Engineer: The target is a bacterial DUF177 domain-containing protein: MTKKTKEFRNTVLVEDIPEYGLHLIFEDMPGLLSGIEECRILGPVKGEVFLHRVDGDVHLKGKIAALIVLKCDRCLEEYNNKIDASFFYEFVPGQLTDKEKEITLGSKDMEVSFYSGAKIQIGEIFREQILLQIPMRHVCSEDCKGICPGCGAELNREKCRCRKATLENPFSVLKKLHEAAK

The starting minibinder is: QPLRDSELLERYEVRDPNRTIIRTQHRAPSGDIILVQVALRKDGSLYLRIFINGEEPVREINLDGRSNRVTVDVEDYTVTVLVKDKNVLVREQ

Predicted structure:
């Protein structure tokens, strides 16, 4: 049994987009956050794109859904962040075909290179979009209590220990010192 | 009609082998909050997404690097976003 999902990369040549449009659906797109230290993907990444031509331009409407694991800036615990985003790309023909560094004077296939430069890398678009969805601030909830600056307690899970230290009976302290001296 | 600079409030950058993701938040002279999301690719092309006071983008566009400037007409004024050398500048007129 070979695994069905390997490296996901999908490229669409602009010239191959039908007049009625092109609809692509992806049930799982692995590796979209490869090399990103601050988060990781949890479970499958689902995607959908629809491409069509508009007066020489190419329009791409897309959706991406995923769960990512982030570290909360307040309590330092890992939490899941849901990604469910729609996006739109407008590809203007001059922008797709005027890449100067792809043209060399010695090339006999300059016309072919020019057409080959007019392609849309679907996998890179999805990686781009998921990277854009990483929040600037990582908080697990609006109600996160964070870390007590005095005792270091994780206040969502345990009580602050500072009060117990200040409420300690002076005679209890004296008893402890007497026992330690023995 | 002079362009007036917006104040940069926050900047976030993520580096990837094929692109740099830049996200900025600005306060315009009008008081509007402008969010800019940029994917700057190694070949000089970029994807730009602009939000003004909301959760829905007012502009999403893919540029090939010959143009690094996007203008958005708002009811009473114009917002211009310029991306140069990983800097995101937001101006109003």
């Amino acid at each position: 049994m070979t695994k069905k999902t390997k490296e996901f990369r999908n490229t669409v040549l602009v010239e191959d987009i039908p007049e009625y449009g092109l609809h692509l659906i992806f049930e799982d797109m692995p590796g979209l956050l490869s090399g990103i230290e601050e988060c990781r993907i949890l479970g499958p990444v689902k995607g959908e794109v629809f491409l069509h031509r508009v007066d020489g331009d190419v329009h791409l409407k897309g959706k991406i859904a995923a769960l990512i694991v982030l570290k909360c800036d307040r309590c330092l615990e890992e939490y899941n962040n849901k990604i469910d985003a729609s996006f739109f790309y407008e590809f203007v023909p001059g922008q797709l075909t005027d890449k100067e560094k792809e043209i060399t004077l010695g090339s006999k296939d300059m016309e072919v290179s020019f057409y080959s430069g007019a392609k849309i890398q679907i996998g890179e678009i999805f990686r781009e979009q998921i990277l854009l969805q990483i929040p600037m601030r990582h908080v697990c909830s609006e109600d996160c209590k964070g870390i007590c600056p005095g005792c270091g307690a994780e206040l969502n899970r345990e009580k602050c220990r500072c009060r117990k230290a200040t409420l300690e009976n002076p005679f209890s302290v004296l008893k402890k010192l007497h026992e330690a001296a023995k | 009609q002079p362009l007036r600079d917006s104040e940069l409030l926050e900047r976030y950058e993520v580096r990837d082998p094929n692109r740099t993701i830049i996200r900025t938040q600005h306060r315009a002279p009008s008081g509007d909050i402008i969010l800019v999301q940029v994917a700057l690719r190694k070949d000089g092309s970029l994807y730009l997404r602009i939000f003004i006071n909301g959760e829905e983008p007012v502009r999403e566009i893919n540029l090939d690097g010959r143009s690094n400037r996007v203008t958005v007409d708002v009811e009473d004024y114009t917002v211009t976003v310029l991306v140069k050398d990983k800097n995101v500048l937001v101006r109003e007129q």

Analyst: All structures and binding changes here are computed by a model, not measured.

Engineer: The first trial combines E10L, R19P and Y47M in the binder. What happens?

Analyst: Predicted binding is far weaker. Before the edits, binder E10 forms a salt bridge with target R137, binder R19 pairs with target E124 and E128, and binder Y47 hydrogen-bonds to the backbone of target F88. The replacements lack those charges and that hydroxyl, and proline may distort the second strand. The variant has no reliable modelled placement, and no single edit can be blamed.

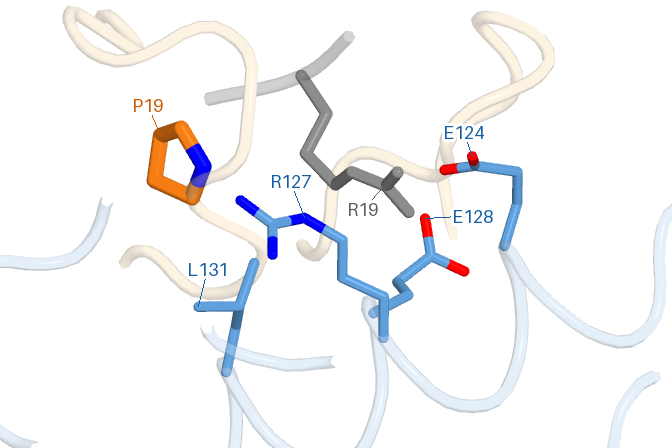
R19P overlaid on the earlier pose, with the old side chain gray, the new one orange, and target E124, R127, E128 and L131 blue. Dashes in these pictures mark polar contacts in a single prediction; a bond that most other predictions lack is treated as absent in the text.

Engineer: What about R23F, in the binder's second strand?

Analyst: It weakens predicted binding. The arginine hydrogen-bonds to the target backbone at L132 and I134, where a helix gives way to a loop, and rests against P135 and M136. A phenyl ring cannot donate those bonds and may fit poorly here, though its contacts are uncertain.

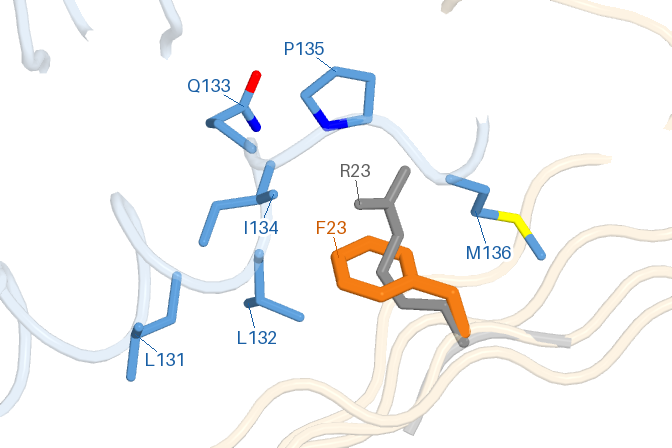
R23F overlaid on the earlier pose, beside target L132, I134, P135 and M136.

Engineer: How do P17E, R19I and R23M do together?

Analyst: Predicted binding is about unchanged, so the start remains the incumbent. Binder loop residue 17 loses a marginal contact with target R127. Binder I19 still touches target E128 without the salt bridges, while M23 trades backbone hydrogen bonds for packing against target L132 and M136. Binder D16 and E60 also lose their packing against target L131 and F88, respectively. New nonpolar contact may offset the losses, but the effects cannot be separated.

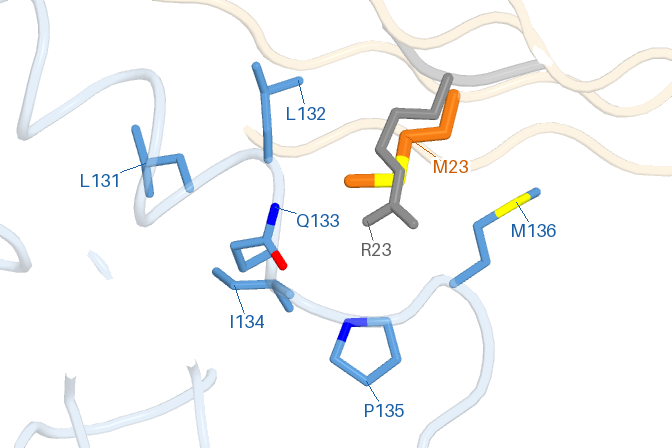
R23M with the target stretch from L131 to M136.

Engineer: And R23Q alone?

Analyst: Binding is predicted to be weaker. Glutamine can donate hydrogen bonds, but it is shorter than arginine and may not reach the target backbone at L132 and I134. There is no dependable structure to confirm that.

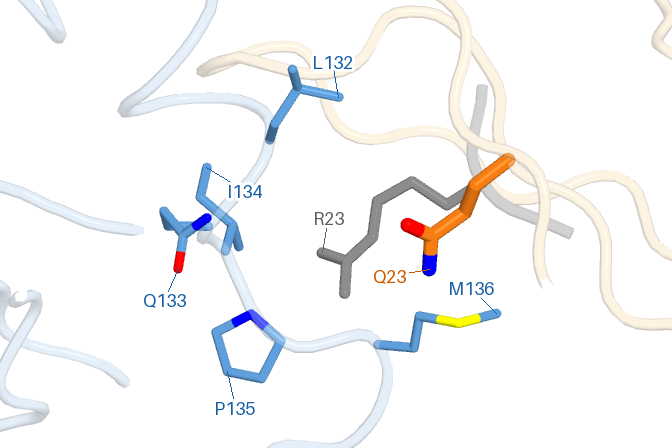
R23Q overlaid on the earlier pose, beside target L132 through M136.

Engineer: What does D16Y do in the binder's first strand?

Analyst: It makes predicted binding much weaker. The aspartate forms a salt bridge with R127 and touches L131, both on the target helix. The variant's placement is uncertain, but replacing a small acid with a bulky neutral ring plausibly costs both charge pairing and fit.

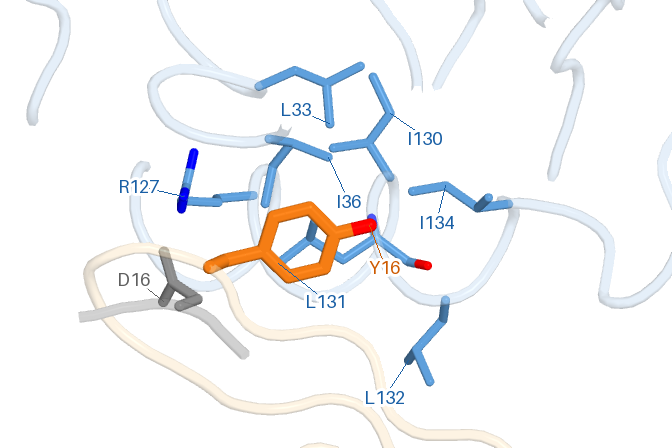
D16Y overlaid on the earlier pose, near target I36, R127, I130 and L131.

Engineer: What is the result of R19Y?

Analyst: Weaker predicted binding. Binder R19 lies near the like-charged target R127, but also pairs with the acidic E124 and E128. Tyrosine gives up those salt bridges, and its own contacts are unresolved. Charge may not be the whole explanation, since isoleucine here is tolerated alongside other edits.

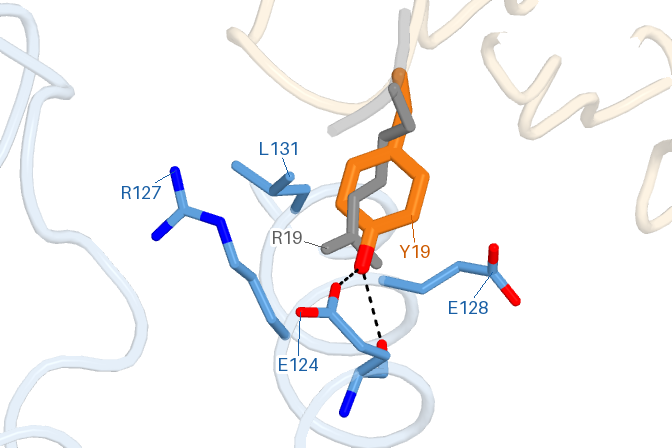
R19Y with target E124, R127, E128 and L131.

Engineer: How does Y12F fare, in the first strand?

Analyst: Predicted binding becomes far weaker. Binder Y12 hydrogen-bonds to E38 and lies against M136, both in target loops. Phenylalanine removes only the hydroxyl, which suggests that this group matters, although the model cannot place the variant with confidence.

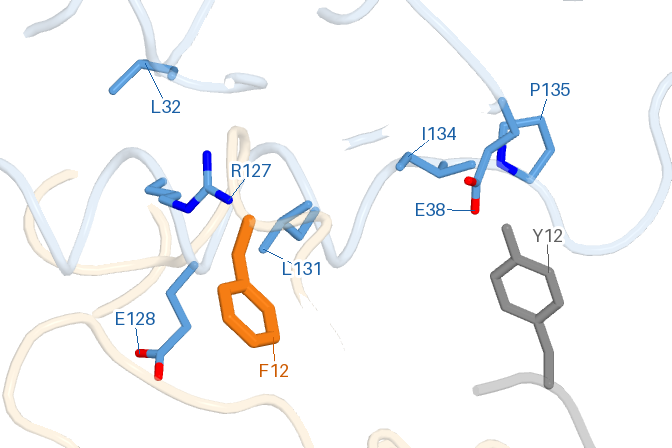
Y12F overlaid on the earlier pose, near target E38, L131, I134 and P135.

Engineer: Back at binder position 23, what about R23L?

Analyst: Predicted binding stays about level, and the edit is not kept. The binder sits differently, and leucine makes no consistent target contact in place of arginine's backbone bonds. The contacts do not explain the tie, and it is no evidence that leucine does the same job.

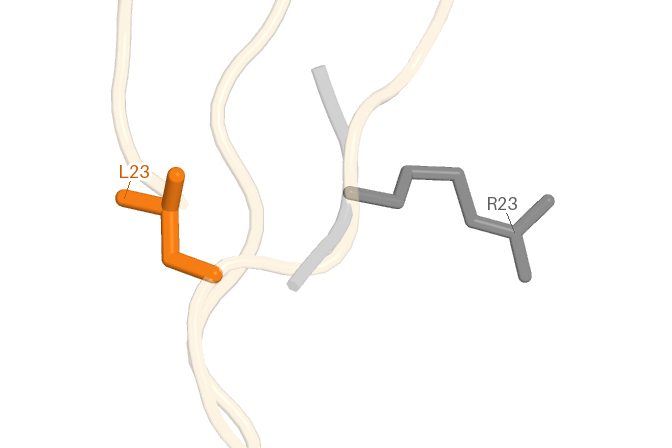
R23L with the old binder overlaid on the new pose and no target residue near enough to draw.

Engineer: What comes of V83P, in the binder's seventh strand?

Analyst: Much weaker predicted binding. The valine has no lasting target contact and the variant has no trustworthy pose, so contacts offer no explanation. Proline lacks the backbone NH used in strand pairing, so it may disturb the binder's fold.

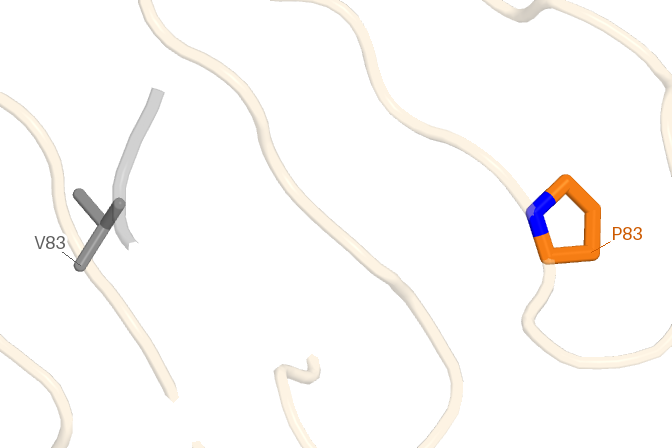
V83P overlaid on the earlier pose, with no target residue near enough to draw.

Engineer: And K42Y, in a binder loop?

Analyst: The model predicts far weaker binding. The lysine does not consistently touch the target, and where the tyrosine goes is unclear. Losing a positive charge near the target's acidic E124 and E128 might matter, but that is conjecture.

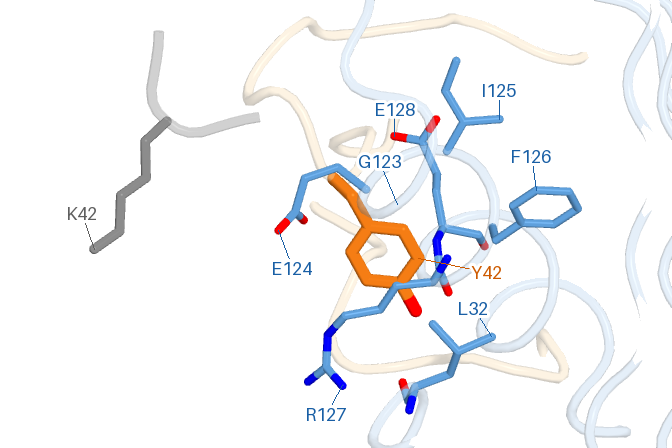
K42Y overlaid on the earlier pose, with target L32 and G123 through E128.

Engineer: What happens with E10V, in the first strand?

Analyst: Predicted binding is much weaker. Binder E10 leans on target M136 and pairs with R137, whereas valine is short and uncharged. Its contacts cannot be established, but losing the salt bridge is a reasonable explanation, consistent with the trial containing E10L.

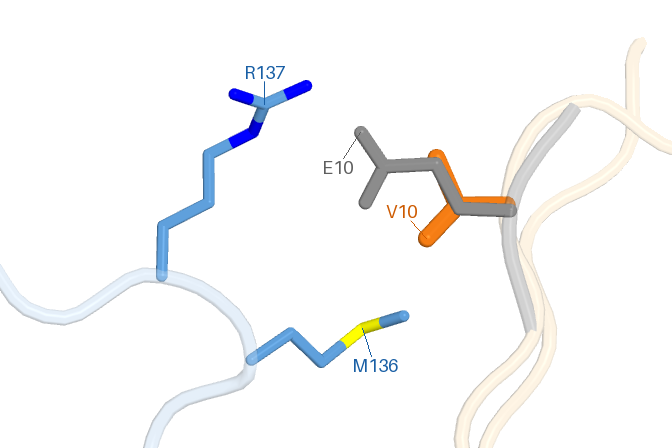
E10V overlaid on the earlier pose, beside target M136 and R137.

Engineer: What about V14I, in the same strand?

Analyst: Predicted binding is far stronger, and this becomes the incumbent. Valine only grazes target I36, E38 and L131, while isoleucine settles against target I134. Its extra carbon probably fills out this hydrophobic contact while keeping the branched shape that suits a strand. Elsewhere, binder Y47 gains a hydrogen bond to target Q129, and binder R49 gains one to the backbone of target S86, so the benefit may extend across the interface.

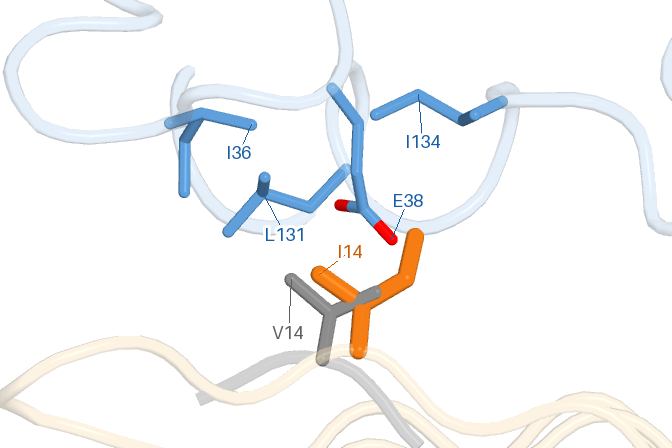
V14I with target I36, E38, L131 and I134.

Engineer: On that incumbent, how do I21E, T24P and Y47D fare?

Analyst: They give weaker predicted binding. In the incumbent, binder I21 nestles against target L131 and L132, and binder T24 brushes target M136. Binder Y47, in the fourth strand, bonds to the target's F88 backbone and Q129 while contacting Y89 and L132. The variant adopts another pose, with none of the edited residues holding a contact. Acids likely suit this hydrophobic surface poorly, and proline may disrupt the second strand, but their shares are unknown.

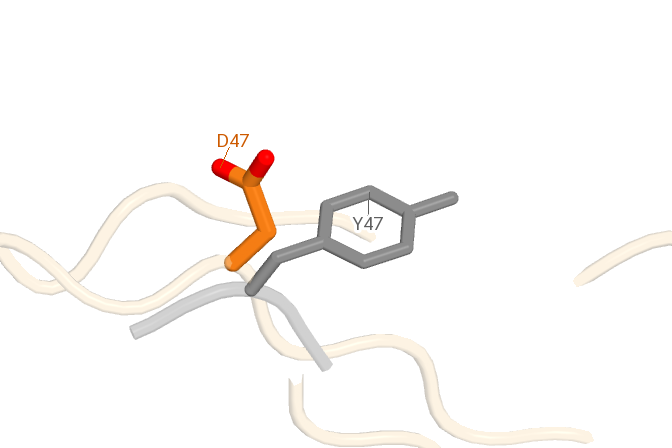
Y47D with the old binder overlaid on the new pose and no target residue near enough to draw.

Engineer: What follows from I14V, R19K and R49K?

Analyst: Far weaker predicted binding, so the incumbent stays. The binder shifts, and its edited positions all disengage: 14 from target I134, 19 from target E124 and E128, and 49 from the target's S86 backbone. Undoing V14I probably contributes, given its effect alone. Lysine keeps arginine's charge with less reach and fewer hydrogen-bond donors, but neither lysine edit is isolated.

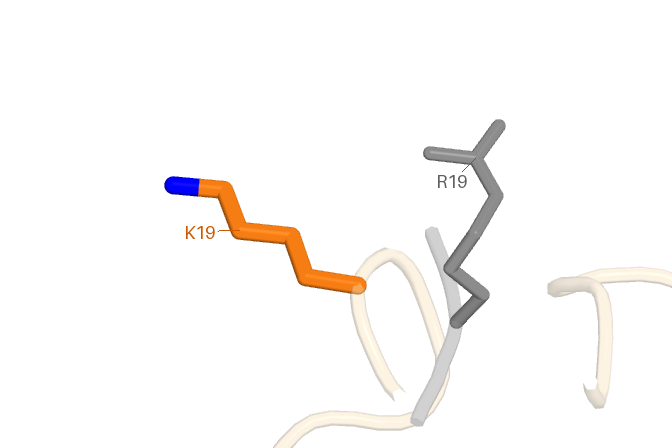
R19K with the old binder overlaid on the new pose and no target residue near enough to draw.

Engineer: How does D43L do, in a binder loop?

Analyst: It strengthens predicted binding and joins V14I in the incumbent. The aspartate only skims target S113, whereas leucine lies against target E100, I103 and V112. A nonpolar side chain seems better suited to this partly hydrophobic patch.

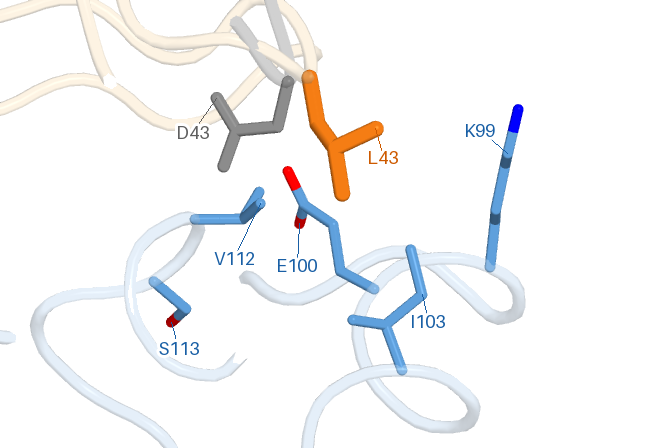
D43L with target K99, E100, I103, V112 and S113.

Engineer: And R23K, L43D and E60P together?

Analyst: Predicted binding is stronger, and all three are carried forward. Binder K23 keeps the bonds to the target backbone at L132 and I134, still touches M136, and adds packing against L132. In a binder loop, P60 rests on target F88, replacing glutamate's contact with F87 and bond to the F88 backbone. Restoring binder D43 gives up the leucine's contacts. Binder Y47 and R59 also gain packing against target Q129 and F88, respectively. The gain belongs to the combination, so it does not show that aspartate is preferable at 43.

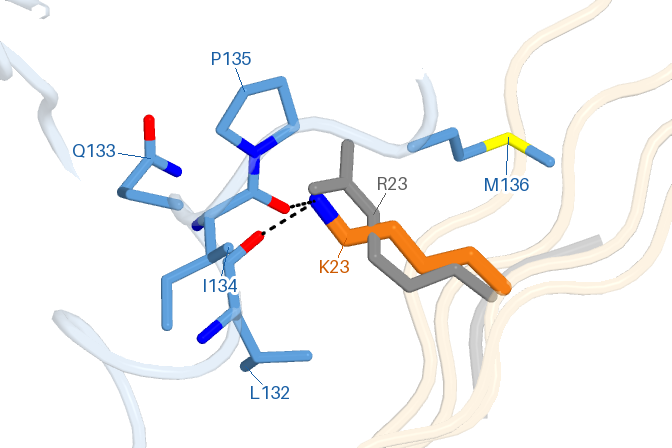
R23K with target L132, Q133, I134, P135 and M136.

Engineer: Which design is best overall?

Analyst: The one carrying V14I, R23K and E60P, with a confidently modelled interface and far stronger predicted binding than the start: QPLRDSELLERYEIRDPNRTIIKTQHRAPSGDIILVQVALRKDGSLYLRIFINGEEPVRPINLDGRSNRVTVDVEDYTVTVLVKDKNVLVREQ

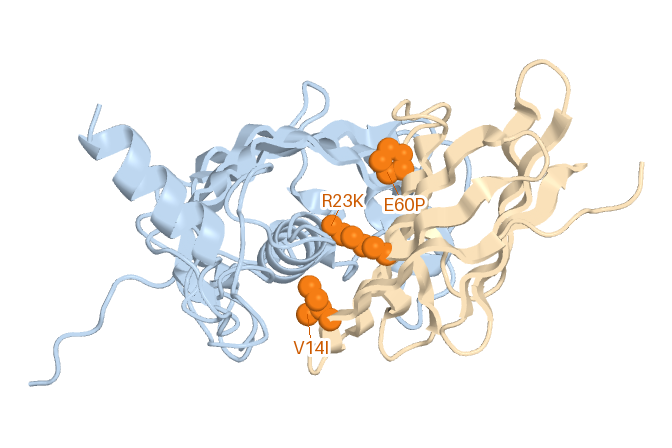
The whole final complex, with the target pale blue, the binder pale orange and side chains that differ from the start as orange spheres.

Engineer: What does this target want from a binder?

Analyst: The predictions favor a hydrophobic center with matched charges beside it. Binder I14 and I21 cover target L131, L132 and I134, and isoleucine over valine at 14 is the clearest single gain. Along the target helix, they favor an acid at binder 16 facing R127, and arginines at binder 19 and 41 facing the E124 and E128 patch, though 41 is never varied.

At the target loop from I134 to H138, they favor glutamate at binder 10 and tyrosine at 12. In the final model, the glutamate touches target M136 and R137, and the tyrosine's hydrogen bond goes to target H138. A long, flexible donor at binder 23, lysine or arginine, reaches the target backbone. Along the target strand from S86 to E90, binder Y47, R49 and N62 supply hydrogen bonds to the backbone, while binder R59 and P60 cover target F88.

The predictions disfavor aromatic replacements at binder 16, 19, 23 and 42, glutamine at 23, valine at 10 and removal of the Y12 hydroxyl. Acids at binder 21 and 47 look unfavorable too, on combined evidence only. Proline is accommodated in the loop at 60, but every variant that puts it in a strand has weaker predicted binding.